The target is a DUF3253 domain-containing protein from Hyphomicrobiales.

Target sequence: MVDADTIRTAIRTVADEGGIGKSLCPSEVARALAGKDEKAWRLLMKPIRAVAVRMAEEGEIRLTRKGKPVDPRAFKGIYRITLGPDQC

Starting antibody Fv, numbered sequentially along each chain: VH: EVKLQESGGGLVQPGGSLKLSCATSGFTFSDYIMYWVRQTPEKRLEWVAYIRYDGSSTYYPDTVKGRFTISRDNAKNTLYLQMSRLKSEDTAMYYCARGRRKSGFHYWGQGTTVTVSS VL: DIVLTQSPSSLSASLGDTITITCHASQNVYIFLSWYQQKPGNIPKLLIYKASTLQTGVPSRFSGSGSGTGFTLTISSLQPEDIATYYCQQNFYKPYTFGGGTKLEIK

The two are predicted to dock like this:
């Protein structure tokens, strides 16, 4: 099982390479860590969410749904990860 | 077209200082992580500095930490490397490089040569 | 720091050959490995990122594979313009590190 520090590193790496104003799907992080086998990378989706929520609470990243920021402690469903403030 | 152009290299004595510049154009500079990478006369590649989009975070390998400072001026689209207490092993071609939105160093400048010799 | 060990350090092959170059990482870097080509007198050029994804404009005769600690660059149907030194580079753990290079010559 991939630990939380490794997941945090992966989120930073994938998000930083996307640049400000680009969002990424959490499954991109999962596939980068566990490969293309869906059974393997899907197991990471819950741990990734837990780490992403923590990183967002700390202000390192932002979580969005349908392009809008969400409260990391109070959202449900599909989300995306992005960096920093709006580019505009 | 993306352009990266380094300048400021030259011959310097051990213990000396030098400031490199990298002028950029053809992209929104403030959206990208920027790097300095050097290539030694033996052709080895070494990453030497990292700076985040807004300058809020930097990172250096131990070989240059405390001696080199990366900085950026997003208003001027320019990346800098301040080098101090230079040693002979700092002799190299210095490249600036732009991070890609998908891992790896896709765009590199042409390089500027730094020679540290007594 | 993560050490990348490339093998072989140099290689001589004939036009049309298929060759492989390996890169071993001292720790798990997952898929965060890139390959670069540096032709004589030129700056390095990104070929492959995320272990197996070809950079736009790179011929399909280049391919990459591997994950974790073991990675391979494969060049098929060698062409004269493939004379270069090839480097691997990991970008998962800072400081990001490069392999020592593999010099490819064509007979």
């Amino acid at each position: 099982m991939v630990d939380a520090d490794t997941i945090r590193t992966a989120i930073r790496t994938v998000a930083d390479e996307g640049g400000i104003g680009k969002s990424l799907c959490p499954s991109e992080v999962a596939r980068a860590l566990a490969g293309k086998d869906e059974k393997a990378w899907r197991l990471l989706m819950k741990p990734i969410r837990a780490v992403a929520v923590r990183m967002a609470e700390e202000g390192e990243i932002r979580l969005t749904r349908k392009g809008k920021p969400v409260d990391p402690r109070a959202f449900k469903g599909i989300y995306r990860i992005t960096l920093g403030p709006d580019q505009c | 077209e993306v352009k990266l152009q380094e300048s400021g290299g030259g011959l310097v004595q051990p213990g000396g200082s030098l400031k490199l510049s990298c002028a950029t154009s053809g992209f929104t500079f403030s959206d990208y992580i920027m790097y300095w990478v050097r290539q030694t006369p033996e052709k080895r590649l070494e990453w030497v500095a990292y700076i985040r989009y807004d300058g809020s975070s930097t990172y250096y390998p131990d070989t240059v930490k405390g001696r080199f400072t990366i900085s950026r001026d997003n208003a001027k689209n320019t990346l800098y490397l301040q080098m101090s207490r230079l040693k002979s092993e700092d002799t190299a071609m210095y490249y600036c490089a732009r991070g890609r939105r998908k891992s790896g160093f896709h765009y590199w400048g042409q390089g500027t040569t730094v020679t540290v010799s007594s | 720091d993560i050490v990348l060990t490339q093998s072989p350090s140099s290689l001589s092959a004939s036009l049309g050959d298929t060759i492989t170059i390996t890169c071993h990482a001292s720790q798990n870097v997952y898929i965060f490995l890139s390959w670069y080509q540096q032709k004589p007198g030129n700056i390095p050029k990104l070929l492959i990122y995320k272990a197996s994804t070809l950079q736009t404009g790179v011929p399909s005769r280049f391919s990459g594979s591997g994950s974790g600690t073991g990675f391979t660059l494969t060049i098929s149907s060698l062409q004269p313009e493939d004379i270069a030194t090839y480097y691997c580079q990991q970008n998962f753990y800072k400081p990001y590190t490069f392999g020592g290079g593999t010099k490819l010559e064509i007979k």

All structures and binding effects described here are computed predictions, not measurements.

The first design swaps light I31M in CDR-L1 and is predicted to bind more tightly. Isoleucine rests against target A32. Methionine keeps that contact, reaches target G35 and makes a backbone-to-backbone hydrogen bond with A32, while light F92 picks up target L33. The unbranched side chain probably lets the loop settle closer. This becomes the baseline.

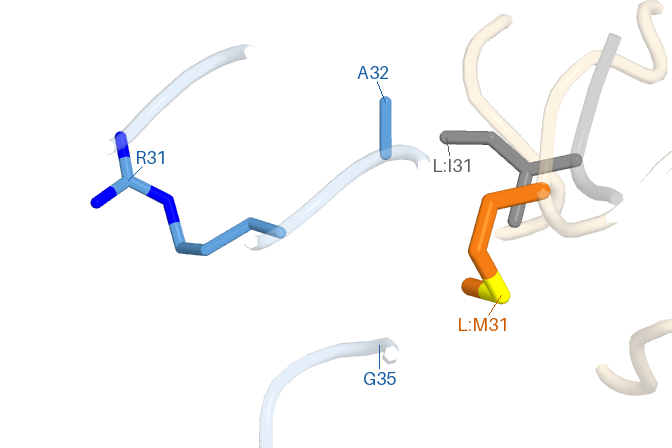
Light I31M beside target R31, A32 and G35, with the old side chain gray, the new one orange and target residues blue. The close-ups each come from a single predicted structure, whose polar contacts are dashed; some don't hold up in repeat predictions, and the text doesn't count them.

Pairing heavy I33G with the reversal light M31I lowers predicted affinity. Glycine has no side chain to replace isoleucine's contact with target D16, and the reversal gives up target G35 and the backbone bond to A32. Light N91 also loses its hydrogen bond to target E17. Either swap could be responsible, and neither is kept.

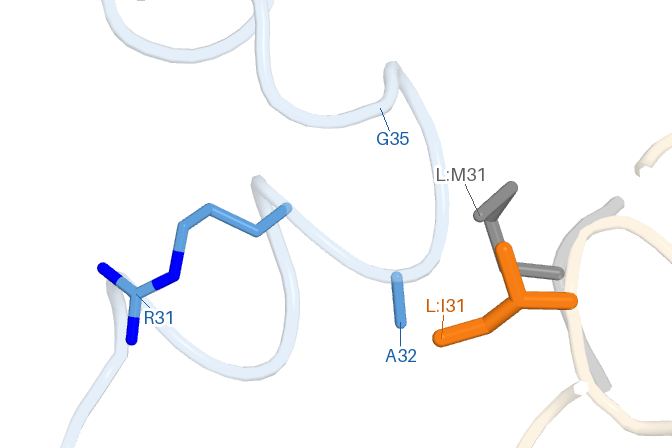
Light M31I with target R31, A32 and G35.

Light Y30M with light F32W makes a far poorer predicted binder. In the baseline, light Y30 lies against target T6 and L33, and light F32 covers target A10, T13, V14 and A32. The variant cannot be placed reliably, so its contacts are unknown. Tryptophan may be too bulky for this helical surface, or the tyrosine ring may be missed. The baseline stands.

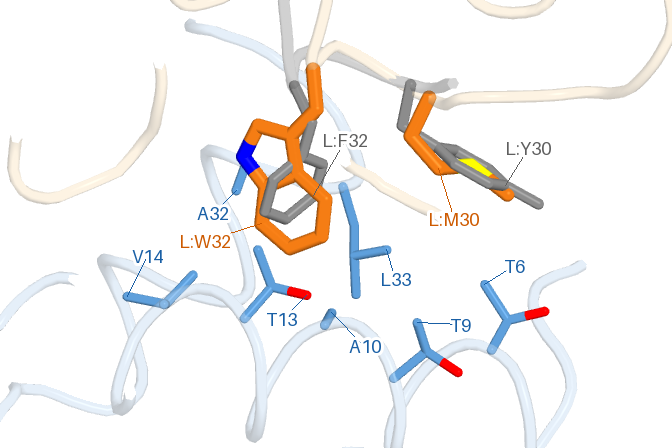
Light Y30M and F32W with target T6, T9, A10, T13, V14, A32 and L33.

A design combining heavy Y32F, heavy Y53N and light Y30L is predicted to bind much more weakly. Heavy Y32 has no consistent partner in the baseline, but heavy Y53 meets target I20 and L83, and light Y30 meets target T6 and L33. Removing both packed rings plausibly costs too much, though there is no dependable model of the complex to confirm it. All three swaps are dropped.

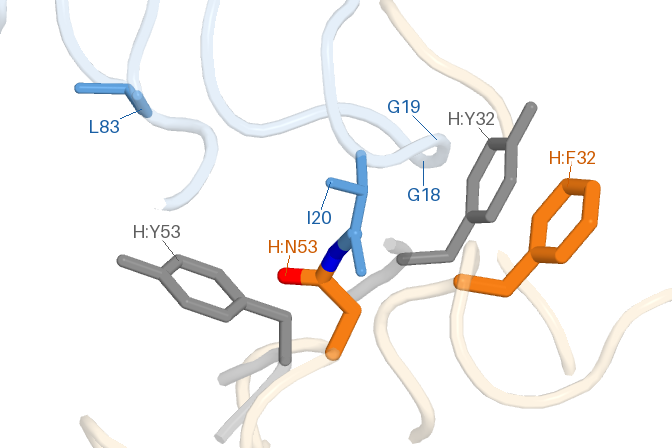
Heavy Y53N and Y32F near target G18, G19, I20 and L83.

With heavy I33F, heavy R52E and light F32I, predicted affinity is lower. Heavy F33 keeps target D16 and adds L83, and heavy R101 gains contacts with target E17, S23 and L24. Where heavy R52 only grazed the target, glutamate forms a salt bridge with target R12 but sits near the similarly charged D16. Light I32 holds target T13 and A32 while losing A10 and V14. Repulsion and thinner packing may outweigh the gains, and the baseline stays.

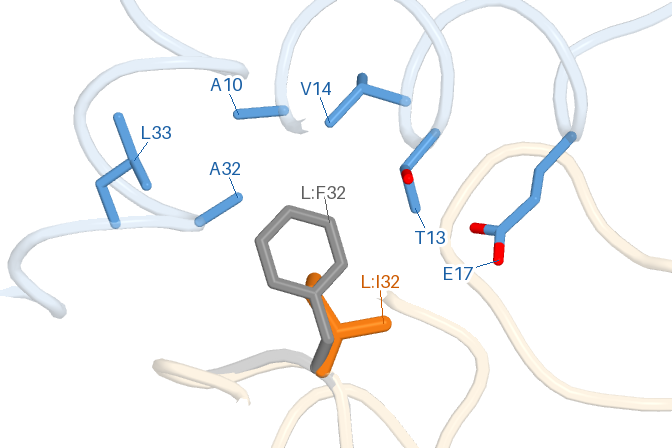
Light F32I among target A10, T13, V14, E17, A32 and L33.

Light F92Y alone gives a much poorer predicted binder and is discarded. The CDR-L3 phenylalanine nestles against target T6, T9, A10 and L33, whereas the tyrosine version has no trustworthy placement. Only a hydroxyl is added, so this spot probably lacks either the room or a hydrogen-bond partner for it.

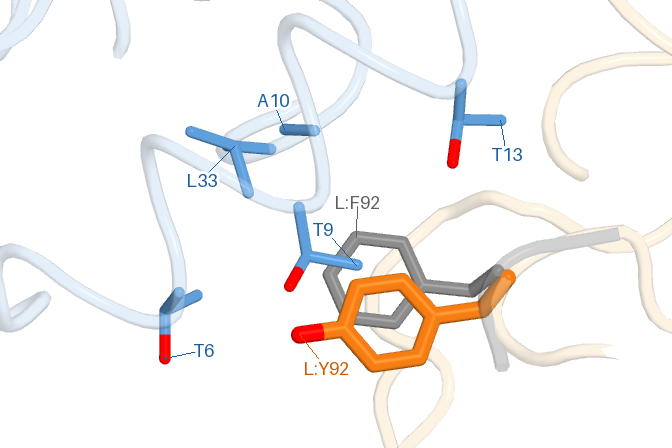
Light F92Y with target T6, T9, A10, T13 and L33.

Heavy D54S, in CDR-H2, raises predicted affinity. The aspartate has no stable target contact, and serine just brushes target D86. So faint a contact explains little, but removing a negative charge near D86 may ease repulsion. The swap joins the baseline.

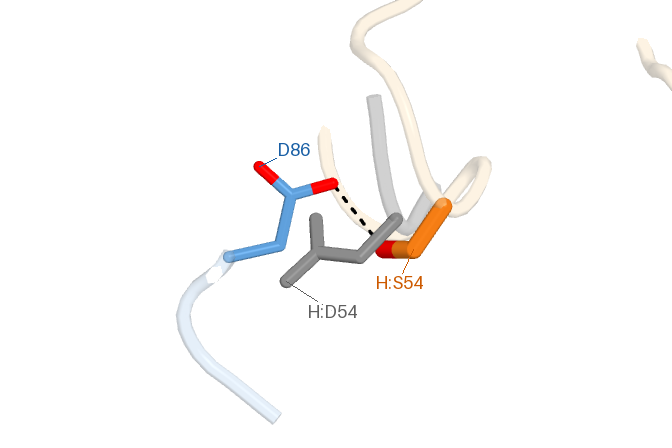
Heavy D54S next to target D86.

The light F32Y design is predicted to bind more weakly. Tyrosine keeps target T13 and A32 but trades A10 and V14 for E17. Next door, light M31 loses target G35 and its backbone bond to A32, although light Y93 gains target T9. The hydroxyl seems to draw the ring off its nonpolar patch, so phenylalanine stays.

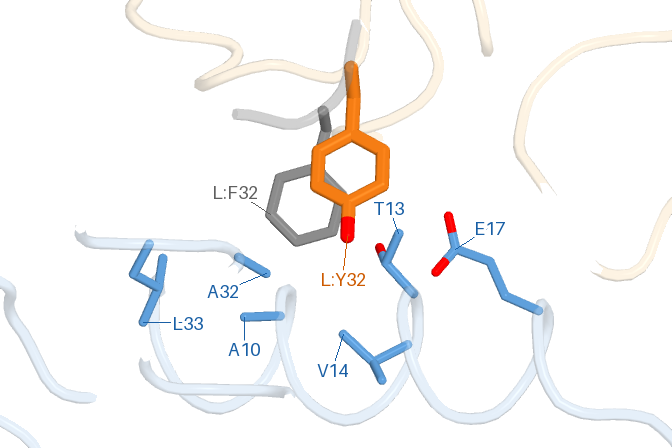
Light F32Y with target A10, T13, V14, E17, A32 and L33.

Heavy I33S plus heavy R100E yields a poorer predicted binder. Serine replaces packing against target D16 with a hydrogen bond, and heavy E100 bonds backbone to backbone with target E17, which arginine only skimmed. Heavy Y32 and Y53 gain contacts too. However, light K50 loses its salt bridge to target E17, which may cost more than the new bonds return. The pair is set aside.

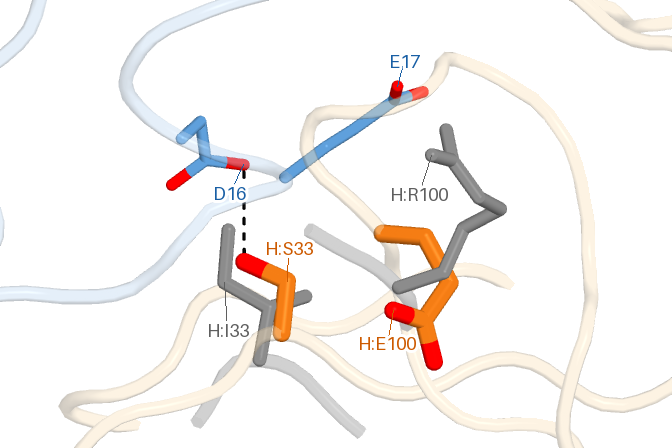
Heavy R100E and I33S with target D16 and E17.

Predicted affinity is far lower with heavy Y53I and light N91F. Isoleucine retains target I20 and adds a backbone hydrogen bond to D86, but gives up the tyrosine's contacts with G19 and L83. Phenylalanine cannot reproduce light N91's hydrogen bond to target E17, and the light K50 salt bridge goes too. New backbone bonds to that glutamate from heavy K102 and S103 apparently do not compensate. The baseline is unchanged.

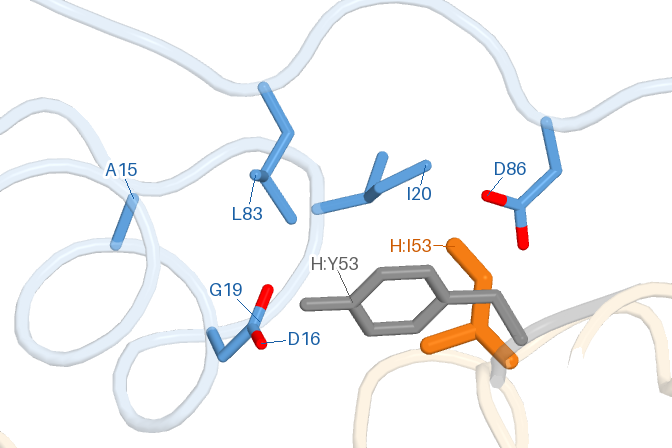
Heavy Y53I among target A15, D16, G19, I20, L83 and D86.

On its own, heavy Y53N is predicted to bind more weakly than the baseline. Like isoleucine, asparagine keeps target I20 and gains the backbone bond to D86 while losing G19 and L83. This isolated swap suggests that the broad ring is needed to span these target loops, and tyrosine is retained.

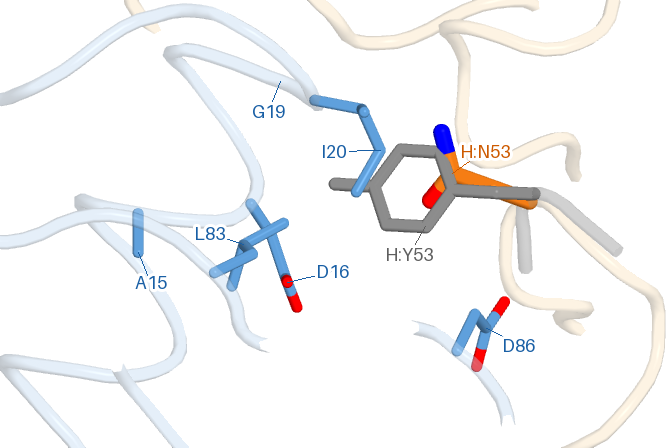
Heavy Y53N among target A15, D16, G19, I20, L83 and D86.

Heavy I33S, heavy G104S and light S52T together make a better predicted binder. Heavy S33 again hydrogen-bonds to target D16, although heavy R52 loses its salt bridge there. Heavy S104 bonds to target E17 through both backbone and side chain, where glycine had no lasting contact. Light 52 only grazes target K36 either way. Elsewhere, heavy R101 gains a salt bridge to target E28, heavy S103 a backbone bond to target E17, and heavy Y32 contact with target G19. The richer polar network is a plausible cause, but no swap can be singled out. All three enter the baseline.

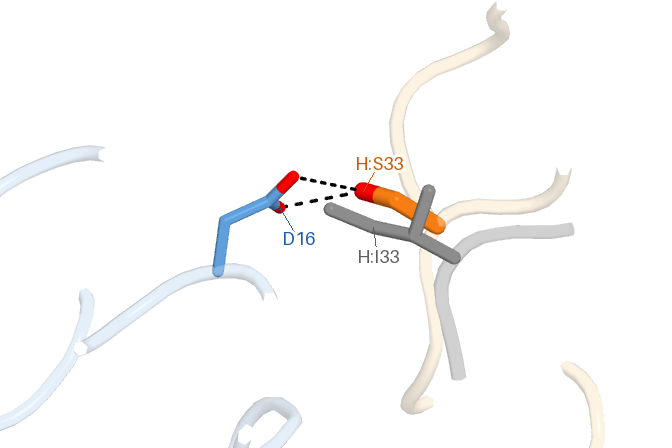
Heavy I33S beside target D16.

Heavy S103I, in CDR-H3, lowers predicted affinity. Isoleucine preserves the backbone bond to target E17 and adds packing against V14 and E17. Yet heavy S104 loses its side-chain bond to target E17, and light K50 comes off target A32. The extra bulk may displace its neighbors, and serine stays.

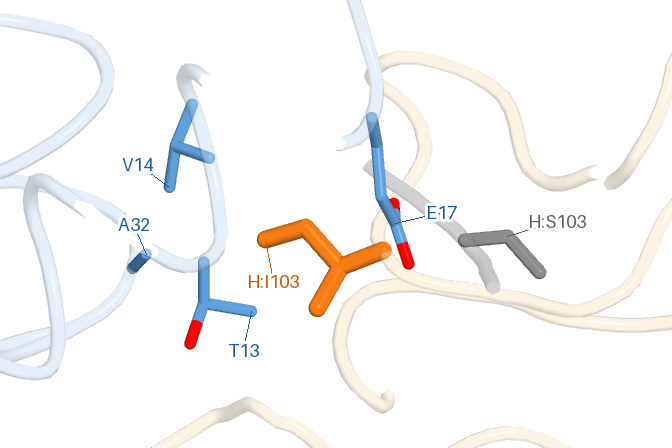
Heavy S103I with target T13, V14, E17 and A32.

With heavy R100E and light Y93F, the antibody is predicted to bind more tightly. Heavy 100 goes from a glancing contact to a backbone-to-backbone bond with target E17, and heavy R101 gains one too, while heavy S103 and S104 lose their bonds to that residue. Light 93 has no persistent target contact before or after. R100E has now appeared in both a poorer and a better design, so either context matters or Y93F helps in a way the contacts do not show. Both swaps carry forward.

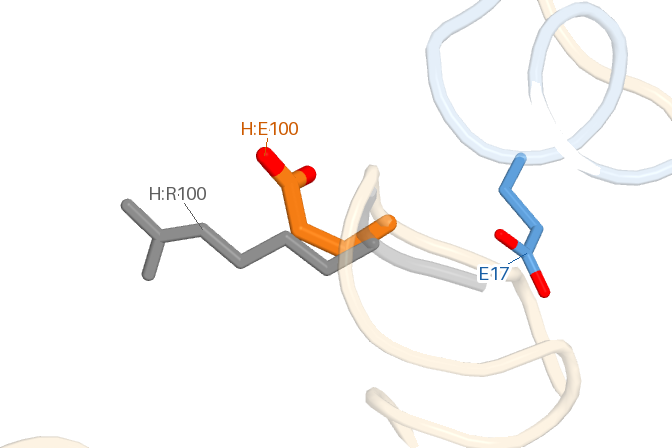
Heavy R100E beside target E17.

Heavy D31E, K102F and S103T leave predicted affinity about the same. Heavy 31 keeps its packing and backbone bond with target I20, and heavy 103 stays at the fringe of target E17. Heavy F102 lies against target V14, E28 and A32, where lysine merely brushed E17. That target glutamate gains bonds from heavy Y35 and S104 but loses heavy R101's backbone bond and light K50's salt bridge. The baseline is kept.

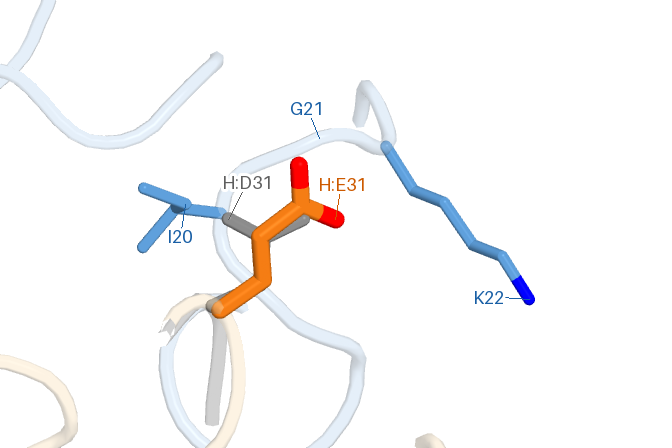
Heavy D31E near target I20, G21 and K22.

Heavy K102F by itself is predicted to bind about as tightly as the baseline. The ring again covers target V14, E28 and A32, and heavy S104 regains a bond to target E17, while the same heavy R101 and light K50 interactions disappear. New packing and lost polar contacts appear to cancel, and the swap is not adopted.

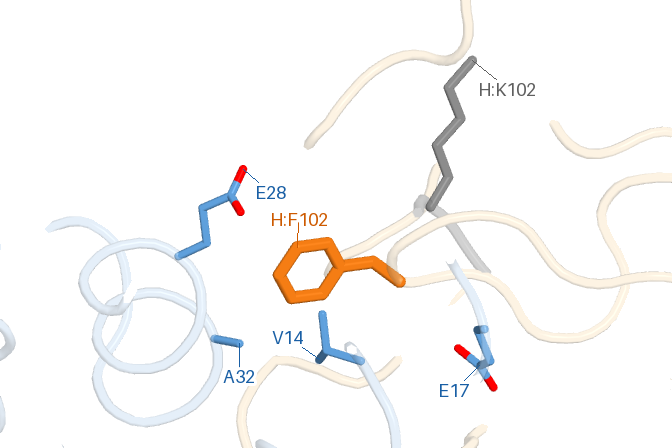
Heavy K102F with target V14, E17, E28 and A32.

The best design overall carries heavy I33S, D54S, R100E and G104S with light I31M, S52T and Y93F. It is predicted to bind far more tightly than the starting antibody, and its interface is modelled with confidence.

Final sequence: VH: EVKLQESGGGLVQPGGSLKLSCATSGFTFSDYSMYWVRQTPEKRLEWVAYIRYSGSSTYYPDTVKGRFTISRDNAKNTLYLQMSRLKSEDTAMYYCARGERKSSFHYWGQGTTVTVSS VL: DIVLTQSPSSLSASLGDTITITCHASQNVYMFLSWYQQKPGNIPKLLIYKATTLQTGVPSRFSGSGSGTGFTLTISSLQPEDIATYYCQQNFFKPYTFGGGTKLEIK

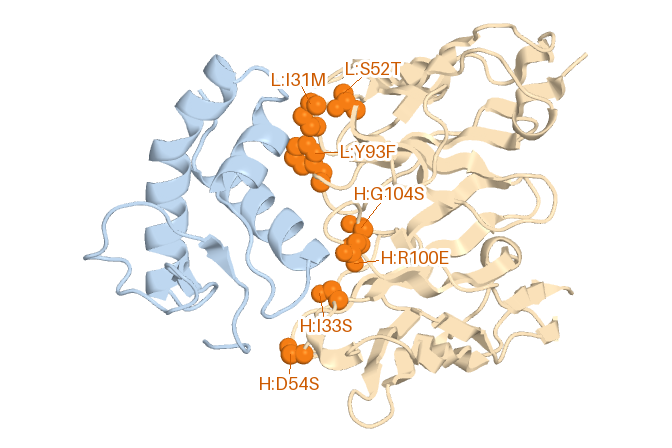
The final complex, with the target pale blue, the binder pale orange and side chains that differ from the start as orange spheres.

Against the target's helices, the predictions favor aromatic packing: light F32 over target A10, T13, V14 and A32, and light F92 over target T6, T9 and A10. Tyrosine fares worse at both positions. Flexible methionine suits light 31, and light Y30 looks worth keeping, though it is never changed alone. Across the target loops bearing I20 and L83, heavy Y53 is preferred to smaller side chains.

Around the target's acidic residues, the favored design offers hydrogen-bond donors and positive charges. Heavy S33 and Y50 meet target D16, heavy R101 meets target E28, and heavy R52, Y53, S54 and S56 surround target D86. Target E17 is held by light K50, light N91 and the backbone of heavy E100 and R101. The predictions argue against aspartate at heavy 54, and show no benefit from hydrophobic bulk in CDR-H3 when it comes at the cost of polar contacts to target E17.